# Recognition of a SpoVG Family Protein by an Antibody Fv

The target was a SpoVG family protein, or possibly one domain of it, from unclassified Candidatus Peregrinibacteria. Its site spanned several strands, their adjoining loops and the end of a helix.

Target sequence: MTDFQISDVRIIPVHPNGGLVAFASCIINRKLYLSSIAIHKKLDGSGLRLTYPTKKGSGKDFTIFHPLEPSLSKTMEEAVFAEYQRLYD

Starting Fv: VH: QVQLQESGPGLVKPSETLSLTCTVSGGSITSRIDHWGWIRQPPGKGLEWIGSITASGTTYYNPSLKSRVTISVDTSKNQFSLKMNSMTAADTAVYYCARIIRDDLFALDGLASMFFAYWGQGTLVTVSS VL: QSALTQPPSVSGAPGQRVAISCTGSSADSGGGKAVHWYQQLPRTAPKLLIYGNSMRLSGVPDRFSGSQSGTSASLVITGLQPEDEADYFCQSYDRSSGRSVFGTGTKVTVL

The two are predicted to dock like this:
Amino acid sequence: MTDFQISDVRIIPVHPNGGLVAFASCIINRKLYLSSIAIHKKLDGSGLRLTYPTKKGSGKDFTIFHPLEPSLSKTMEEAVFAEYQRLYD
Amino acid sequence: QVQLQESGPGLVKPSETLSLTCTVSGGSITSRIDHWGWIRQPPGKGLEWIGSITASGTTYYNPSLKSRVTISVDTSKNQFSLKMNSMTAADTAVYYCARIIRDDLFALDGLASMFFAYWGQGTLVTVSS
Amino acid sequence: QSALTQPPSVSGAPGQRVAISCTGSSADSGGGKAVHWYQQLPRTAPKLLIYGNSMRLSGVPDRFSGSQSGTSASLVITGLQPEDEADYFCQSYDRSSGRSVFGTGTKVTVL
């Protein structure tokens, strides 16, 4: 079992744009700070999803970081969505 | 729903020390990425940043005030405090506490910016004999 | 270099467009990069409107917008409303010194 500890989750709600409703930041394993993680409402209204920051290149966006493993992605979603819902649900 | 509330005396005599406390609710002061700050505003005038502190106790001060300002944090009470010595009439102002949040959205070179996301309601401090 | 410069006042009729400039000195290594904007209604605490030059907070109407070009940032209010009458402050952060710097403030008057 992979042990990912997510802490210091911060949510900044923004003016809705498309599905975008907020940005998040957090610390992984007390060592790695990640920020500019976008929180979106799903198109079908069933909940939230995350997208990860991109850098604009010559006509195309490139992801700056993203989880490689589904288990990390799920752990980040669980922590971020729990905090979002605690503050704004 | 993070809320900040200033508390302390509204009247201070010249040459005495101002002591204010900010109580934080609806969120934790223990974040490693946030700063907690004090700002003042003389009546009818602009905003002046006094200083800030992290949960670990690292402080940053406005150079013009540094010699007489001390900011401290008590994480067990979810509070941070301002002490300002040698008060004069020029120090009469509304004093605000605020949660300062790191902005990395446009910091592509790895440098962070800071902004004041949540403010207390402010407390008027009058310096008068 | 201790303050960001803003016009002392701007005015407009309801429905009009007003713009507020925020200019830093060339000596402020943090100036002109990320600028944040606050609205202060009479007898209230400042309220964050926009951070990171252009990111509008939840609850802020889309008639408020921010931008940055070179050494200057701008807050624009289109479709000016009576409730927009307030003081507006810009702010930047100097990472090298850890200092936060507020603008001189702009009073917006709705005619």

All structures and binding outcomes here were computed, not measured. Numbering is sequential along each chain; binder residues are marked VH or VL, and all others belong to the target.

Initially, CDR-H1 contacted Asp8, Arg10, Ile27, Arg30 and Tyr33. CDR-H3 met Arg10, Ile12, Phe23, Tyr33 and Ser35, while CDR-L2 ran along Pro13, Val14 and His15. Each variant was built on and compared with the template, the best design up to that point.

## The heavy-chain loops and CDR-L2

With VH Ile101 to Phe, VH Met114 to Arg and VL Leu57 to Ile installed, the Fv was predicted to be a far superior binder. In CDR-H3, VH Phe101 packed against Arg10 and Ile12 as the isoleucine had, and its ring may have covered them more fully. VH 114 made no steady contact before or after, and VL 57 still only grazed the stretch from Ile12 to His15. No mutation could be credited alone, and all three entered the template.

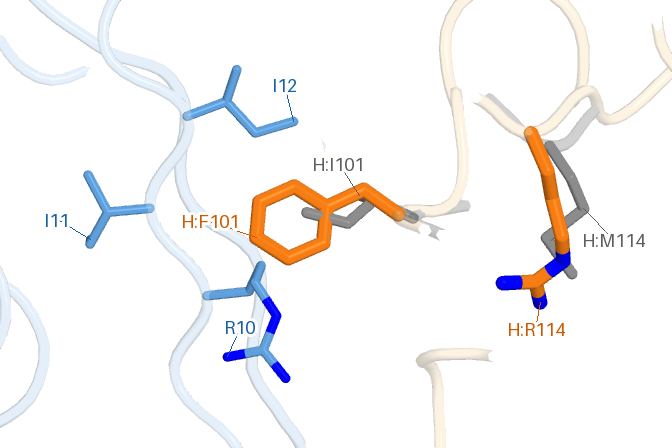
VH Ile101 to Phe and VH Met114 to Arg are shown with target Arg10, Ile11 and Ile12, with old side chains gray, new ones orange and target residues blue. Only one of the repeated predictions is pictured each time, with dashes for its possible hydrogen bonds; the text counts only contacts that most of the models share.

Introducing VH Arg32 to Glu, VH Arg102 to Asn and VL Arg56 to Lys decreased the predicted affinity. In CDR-H1, VH Arg32 had packed on Ile27 and hydrogen-bonded to the Arg30 backbone; the shorter, acidic glutamate did neither, a plausible cost. VH Asn102 traded packing on Tyr33 for a hydrogen bond to it, and bonded to Arg10 through its backbone. VL Lys56 preserved the contacts with His15.

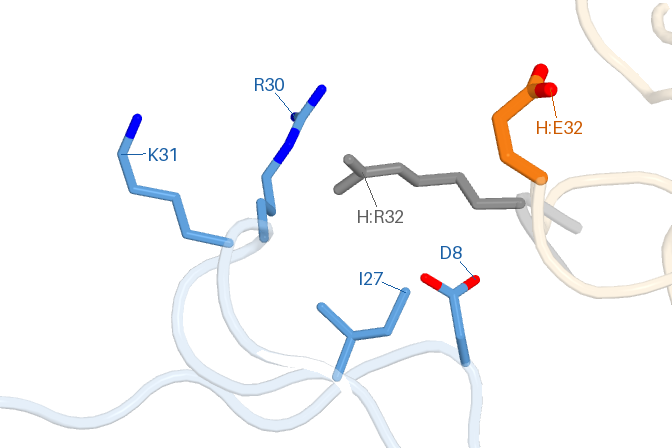
VH Arg32 to Glu is shown with target Asp8, Ile27, Arg30 and Lys31.

As for VH Gly26 to Leu, VH Asp34 to Asn and VH Asp104 to Tyr, the Fv ended up binding far worse in the prediction, and could not be placed reliably. In the template, the VH Gly26 backbone bonded to Arg86, VH Asp34 brushed Arg10, and VH Asp104 lay against Tyr33 and Ser35, hydrogen-bonding to the former. Added bulk or the loss of two negative charges might have been responsible.

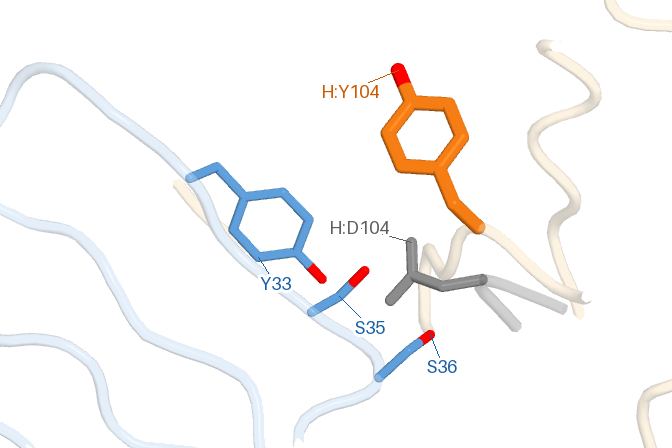
VH Asp104 to Tyr is shown with target Tyr33, Ser35 and Ser36.

According to the prediction, VL Arg56 to Phe with VL Ile57 to Leu made the Fv much worse at holding the target. VL Phe56 kept the backbone hydrogen bond with His15 but lost the arginine's packing there, and VL Met55 lost contact with Val14. The restored leucine remained marginal, like the isoleucine. The pair seemed to have loosened CDR-L2.

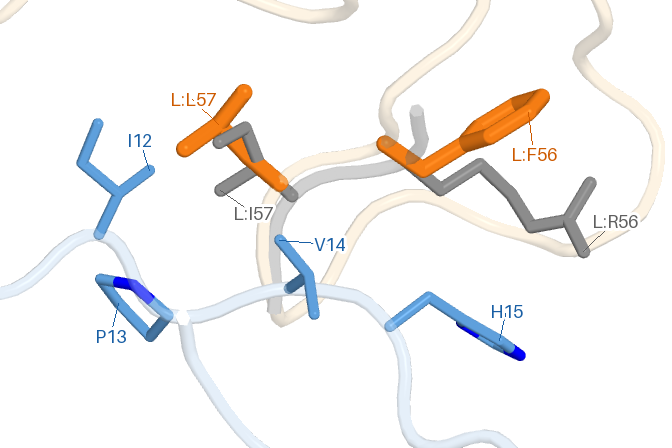
VL Ile57 to Leu and VL Arg56 to Phe are shown with target Ile12, Pro13, Val14 and His15.

## The polar contacts and the Ile12 patch

The next variant, VH Arg32 to Gly with VH Asp34 to Ile, was a large predicted regression, with no dependable binding geometry. Glycine lacked the side chain that had reached Ile27 and Arg30, and isoleucine offered no charge to complement Arg10, so CDR-H1 may have lost its footing.

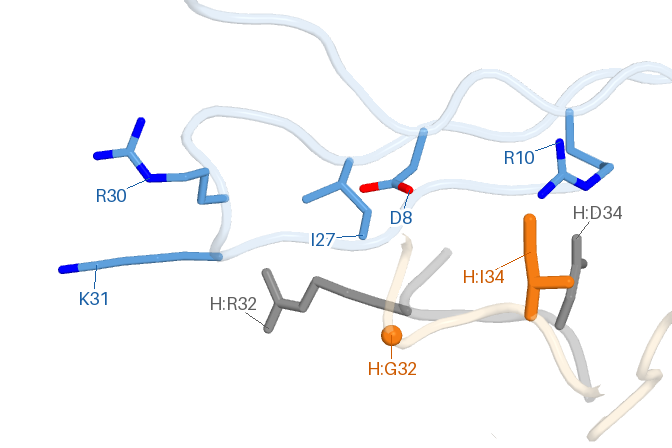
VH Arg32 to Gly and VH Asp34 to Ile, laid onto the template's pose, are shown with target Asp8, Arg10, Ile27, Arg30 and Lys31.

The variant carrying VH Asp104 to Glu and VL Tyr51 to Arg was expected to bind far less avidly than the template, and its position on the target was uncertain. Glutamate kept the charge beside Tyr33 and Ser35 but lengthened the side chain. Arginine put a charge where the framework residue VL Tyr51 had packed on the nonpolar Ile12. Either could have spoiled the fit.

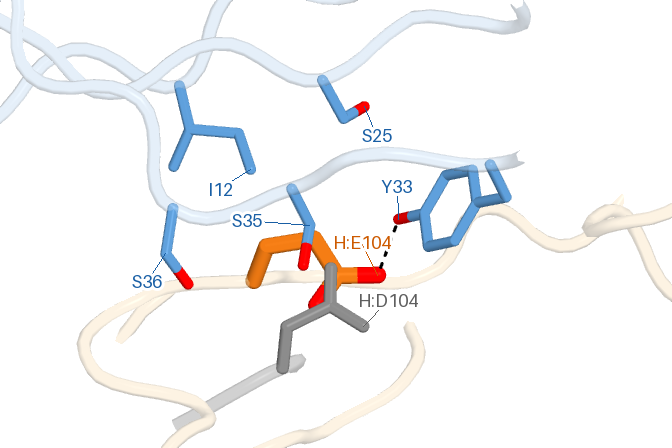
VH Asp104 to Glu is shown with target Ile12, Ser25, Tyr33, Ser35 and Ser36.

With VH Phe115 to Gly and VL Ile57 to Tyr in place, the Fv was modelled as a far inferior binder, again without a trustworthy pose. Both original residues lay near Ile12 but scarcely touched the target. Removing one ring and adding another may instead have disturbed the loops' own packing.

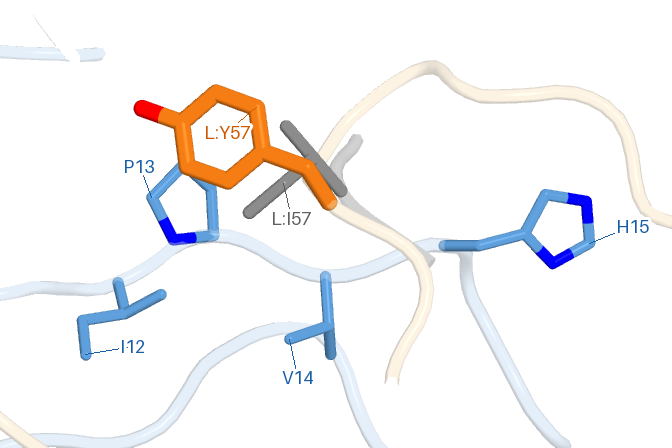
VL Ile57 to Tyr, laid onto the template's pose, is shown with target Ile12, Pro13, Val14 and His15.

Introducing VH Gly26 to Ser, VH Asp104 to Ser and VL Arg56 to Ile lowered the computed affinity. The bond from VH 26 to Arg86 disappeared, and VH Ser104 exchanged the aspartate's contacts with Tyr33 and Ser35 for a backbone bond to Ser36. VH Arg32 also came close to the like-charged Arg30. VL Ile56 retained both contacts with His15, which pointed toward the heavy chain as the cause.

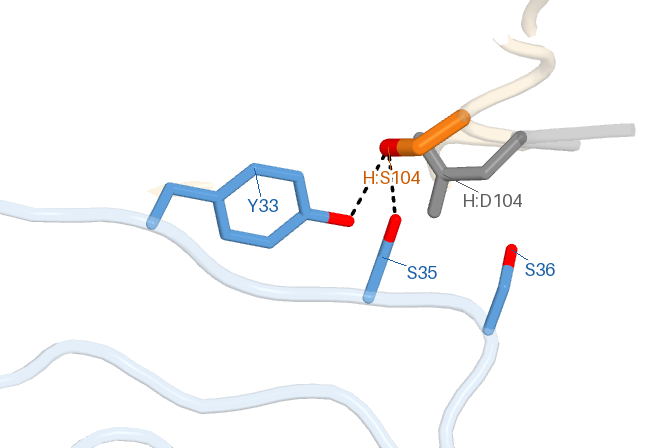
VH Asp104 to Ser is shown with target Tyr33, Ser35 and Ser36.

With VH Gly26 to Asp, VH Phe101 to Trp and VL Tyr51 to Val, predicted binding ended up worse. The larger VH Trp101 added Ile11 to its partners, and VH Ile33 and VH Arg102 gained contacts. However, VH Asp26 lost Arg86 and the small VL Val51 no longer reached Ile12, while VH Arg32 stopped packing on Ile27 and VH Asp104 on Tyr33. The gains apparently did not compensate.

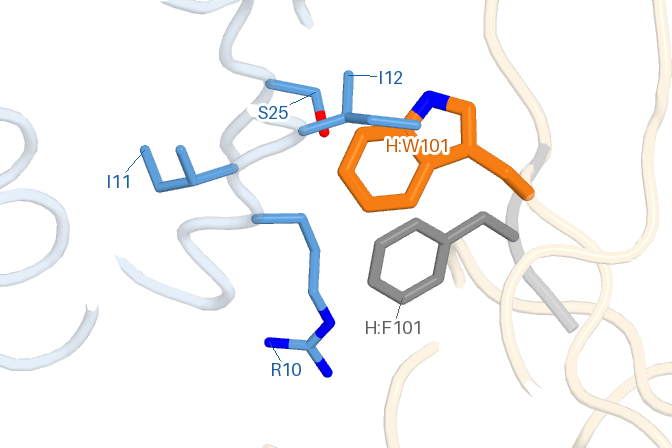
VH Phe101 to Trp is shown with target Arg10, Ile11, Ile12 and Ser25.

According to the prediction, VH Arg32 to Tyr with VL Ile57 to Val left the Fv much worse at holding the target. VH Tyr32 still packed on Ile27, and both packed on and hydrogen-bonded to Arg30, while VH Arg99 gained contact with Arg10. VL Val57 lost only a glancing touch on Ile12. These contacts did not explain so large a decline.

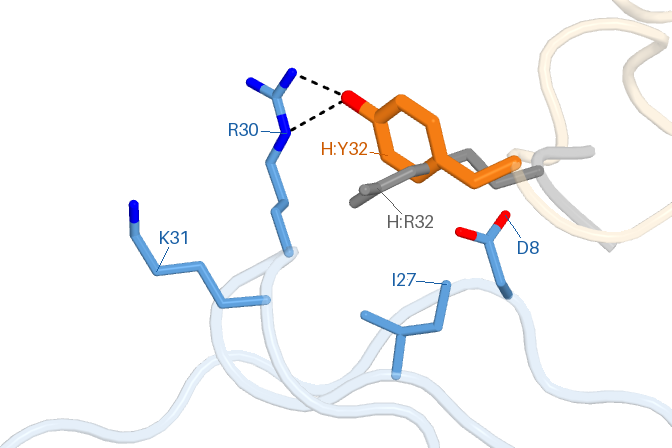
VH Arg32 to Tyr is shown with target Asp8, Ile27, Arg30 and Lys31.

## CDR-H3 and the rim of the site

VH Phe101 to Leu with VH Arg102 to Pro amounted to a large computed step back. Leucine kept Ile12 but lost Arg10, whose flat guanidinium group generally pairs well with aromatic rings. Proline only skimmed Tyr33, where the long arginine had packed, and may also have constrained the loop.

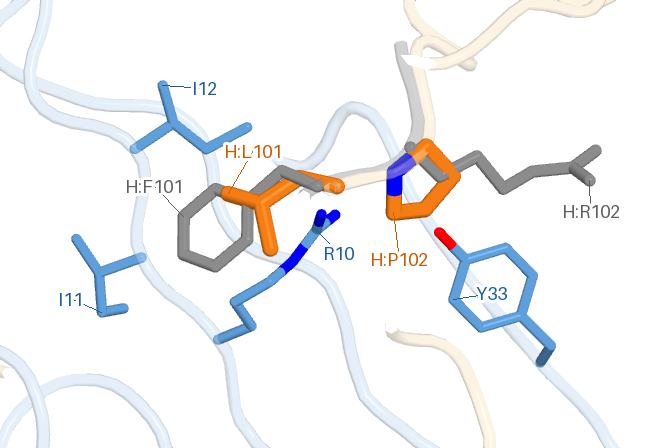
VH Phe101 to Leu and VH Arg102 to Pro are shown with target Arg10, Ile11, Ile12 and Tyr33.

The variant with VH Gly26 to Ile, VH Phe115 to Trp and VL Arg56 to Asn was predicted to bind far less avidly. VH Trp115 turned a light touch on Ile12 into packing, but VH Ile26 lost Arg86, and the short VL Asn56 held His15 only through its backbone. VH Arg102 and VH Asp104 stopped packing on Tyr33, and VH Arg32 approached the like-charged Arg30. New contacts from VH Ile33 to Asp8 and from the VH Arg102 backbone to Tyr33 seemed insufficient to offset this.

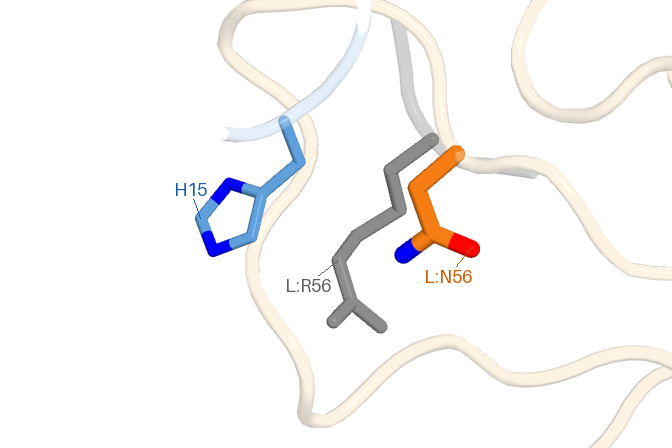
VL Arg56 to Asn is shown with target His15.

With VH Leu111 to Lys and VH Ala117 to Phe installed, the Fv was predicted to be a superior binder. VH 111 had no steady contact in either form. VH Phe117 reached Pro13, which the alanine had not; aromatic rings pack well on proline, making this the likelier contributor, though it was not tested alone. Both mutations joined the template.

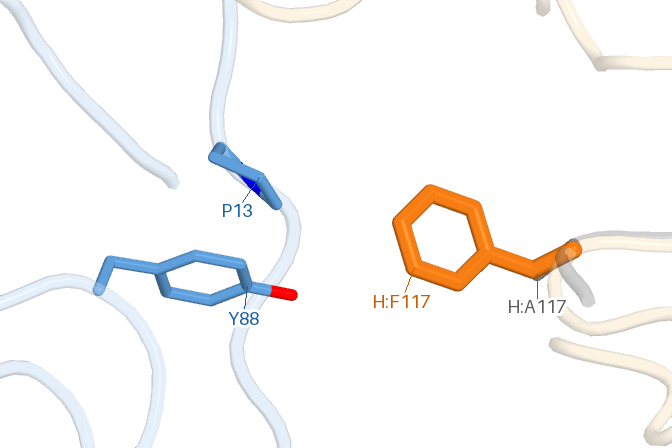
VH Ala117 to Phe is shown with target Pro13 and Tyr88.

Introducing VH His35 to Arg in CDR-H1 and VL Ala34 to Ile in CDR-L1 increased the predicted affinity. Neither position contacted the target steadily, before or after, but the framework residue VL Asp62 now packed on His15. The effect was presumably indirect, and both mutations were carried forward.

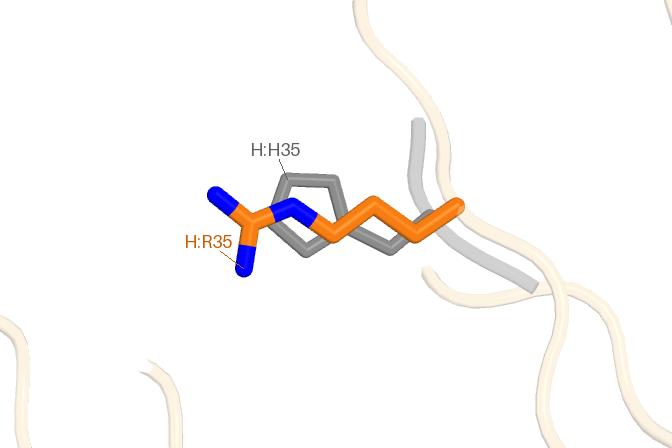
VH His35 to Arg is shown with no target residue close enough to be drawn.

As for VH Arg32 to Leu and VH Arg102 to Lys, the Fv was expected to bind about as well as before. Leucine kept the packing on Ile27 without the bond to Arg30, and lysine kept the backbone bond to Arg10 without packing on Tyr33. The two lost contacts therefore appeared dispensable in this setting. The template was unchanged.

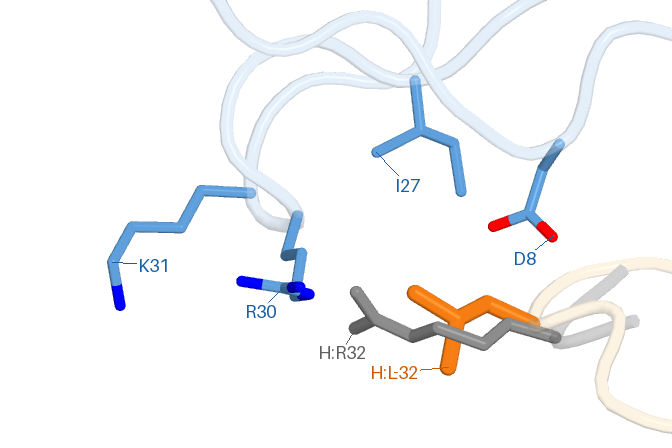
VH Arg32 to Leu is shown with target Asp8, Ile27, Arg30 and Lys31.

## The assembled interface

The best design carried VH Arg35, VH Phe101, VH Lys111, VH Arg114, VH Phe117, VL Ile34 and VL Ile57. It was predicted to bind far better than the starting Fv, through a confidently modelled interface.

Final Fv: VH: QVQLQESGPGLVKPSETLSLTCTVSGGSITSRIDRWGWIRQPPGKGLEWIGSITASGTTYYNPSLKSRVTISVDTSKNQFSLKMNSMTAADTAVYYCARIFRDDLFALDGKASRFFFYWGQGTLVTVSS VL: QSALTQPPSVSGAPGQRVAISCTGSSADSGGGKIVHWYQQLPRTAPKLLIYGNSMRISGVPDRFSGSQSGTSASLVITGLQPEDEADYFCQSYDRSSGRSVFGTGTKVTVL

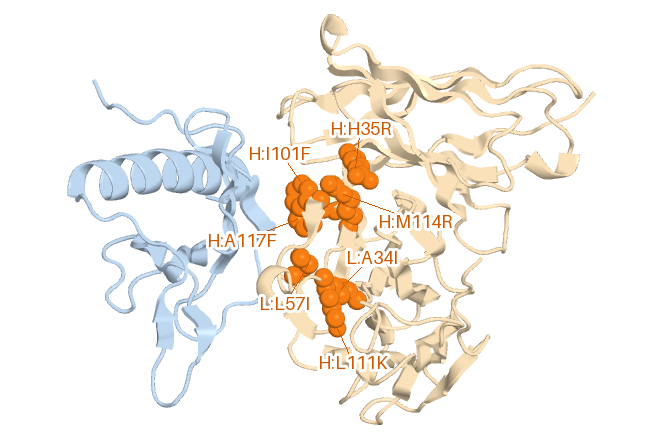
The whole final complex is shown with the target pale blue, the binder pale orange and side chains that differ from the start as orange spheres.

The predictions favored aromatic cover over Arg10, Ile12 and Pro13, supplied by VH Phe101, VH Phe115, VH Phe117 and VL Tyr51. Around it they favored two short acids: VH Asp34 in a salt bridge with Arg10, and VH Asp104 hydrogen-bonded to Tyr33 and Ser35. Arginine or leucine at VH 32 suited Ile27, arginine or lysine served at VH 102, and glycine at VH 26 preserved the backbone bond to Arg86. Along Pro13 to His15, they favored CDR-L2 backbone pairing, with VL Met55 on Val14, VL Arg56 packed on His15 and isoleucine at VL 57.

The predictions disfavored variants that replaced VH Gly26 or either acid, put proline at VH 102, removed rings near Ile12 or gave up packing on His15. Added contacts were no guarantee of better modelled binding, particularly when established ones were lost. Because every variant combined mutations, these preferences remained inferences about each position.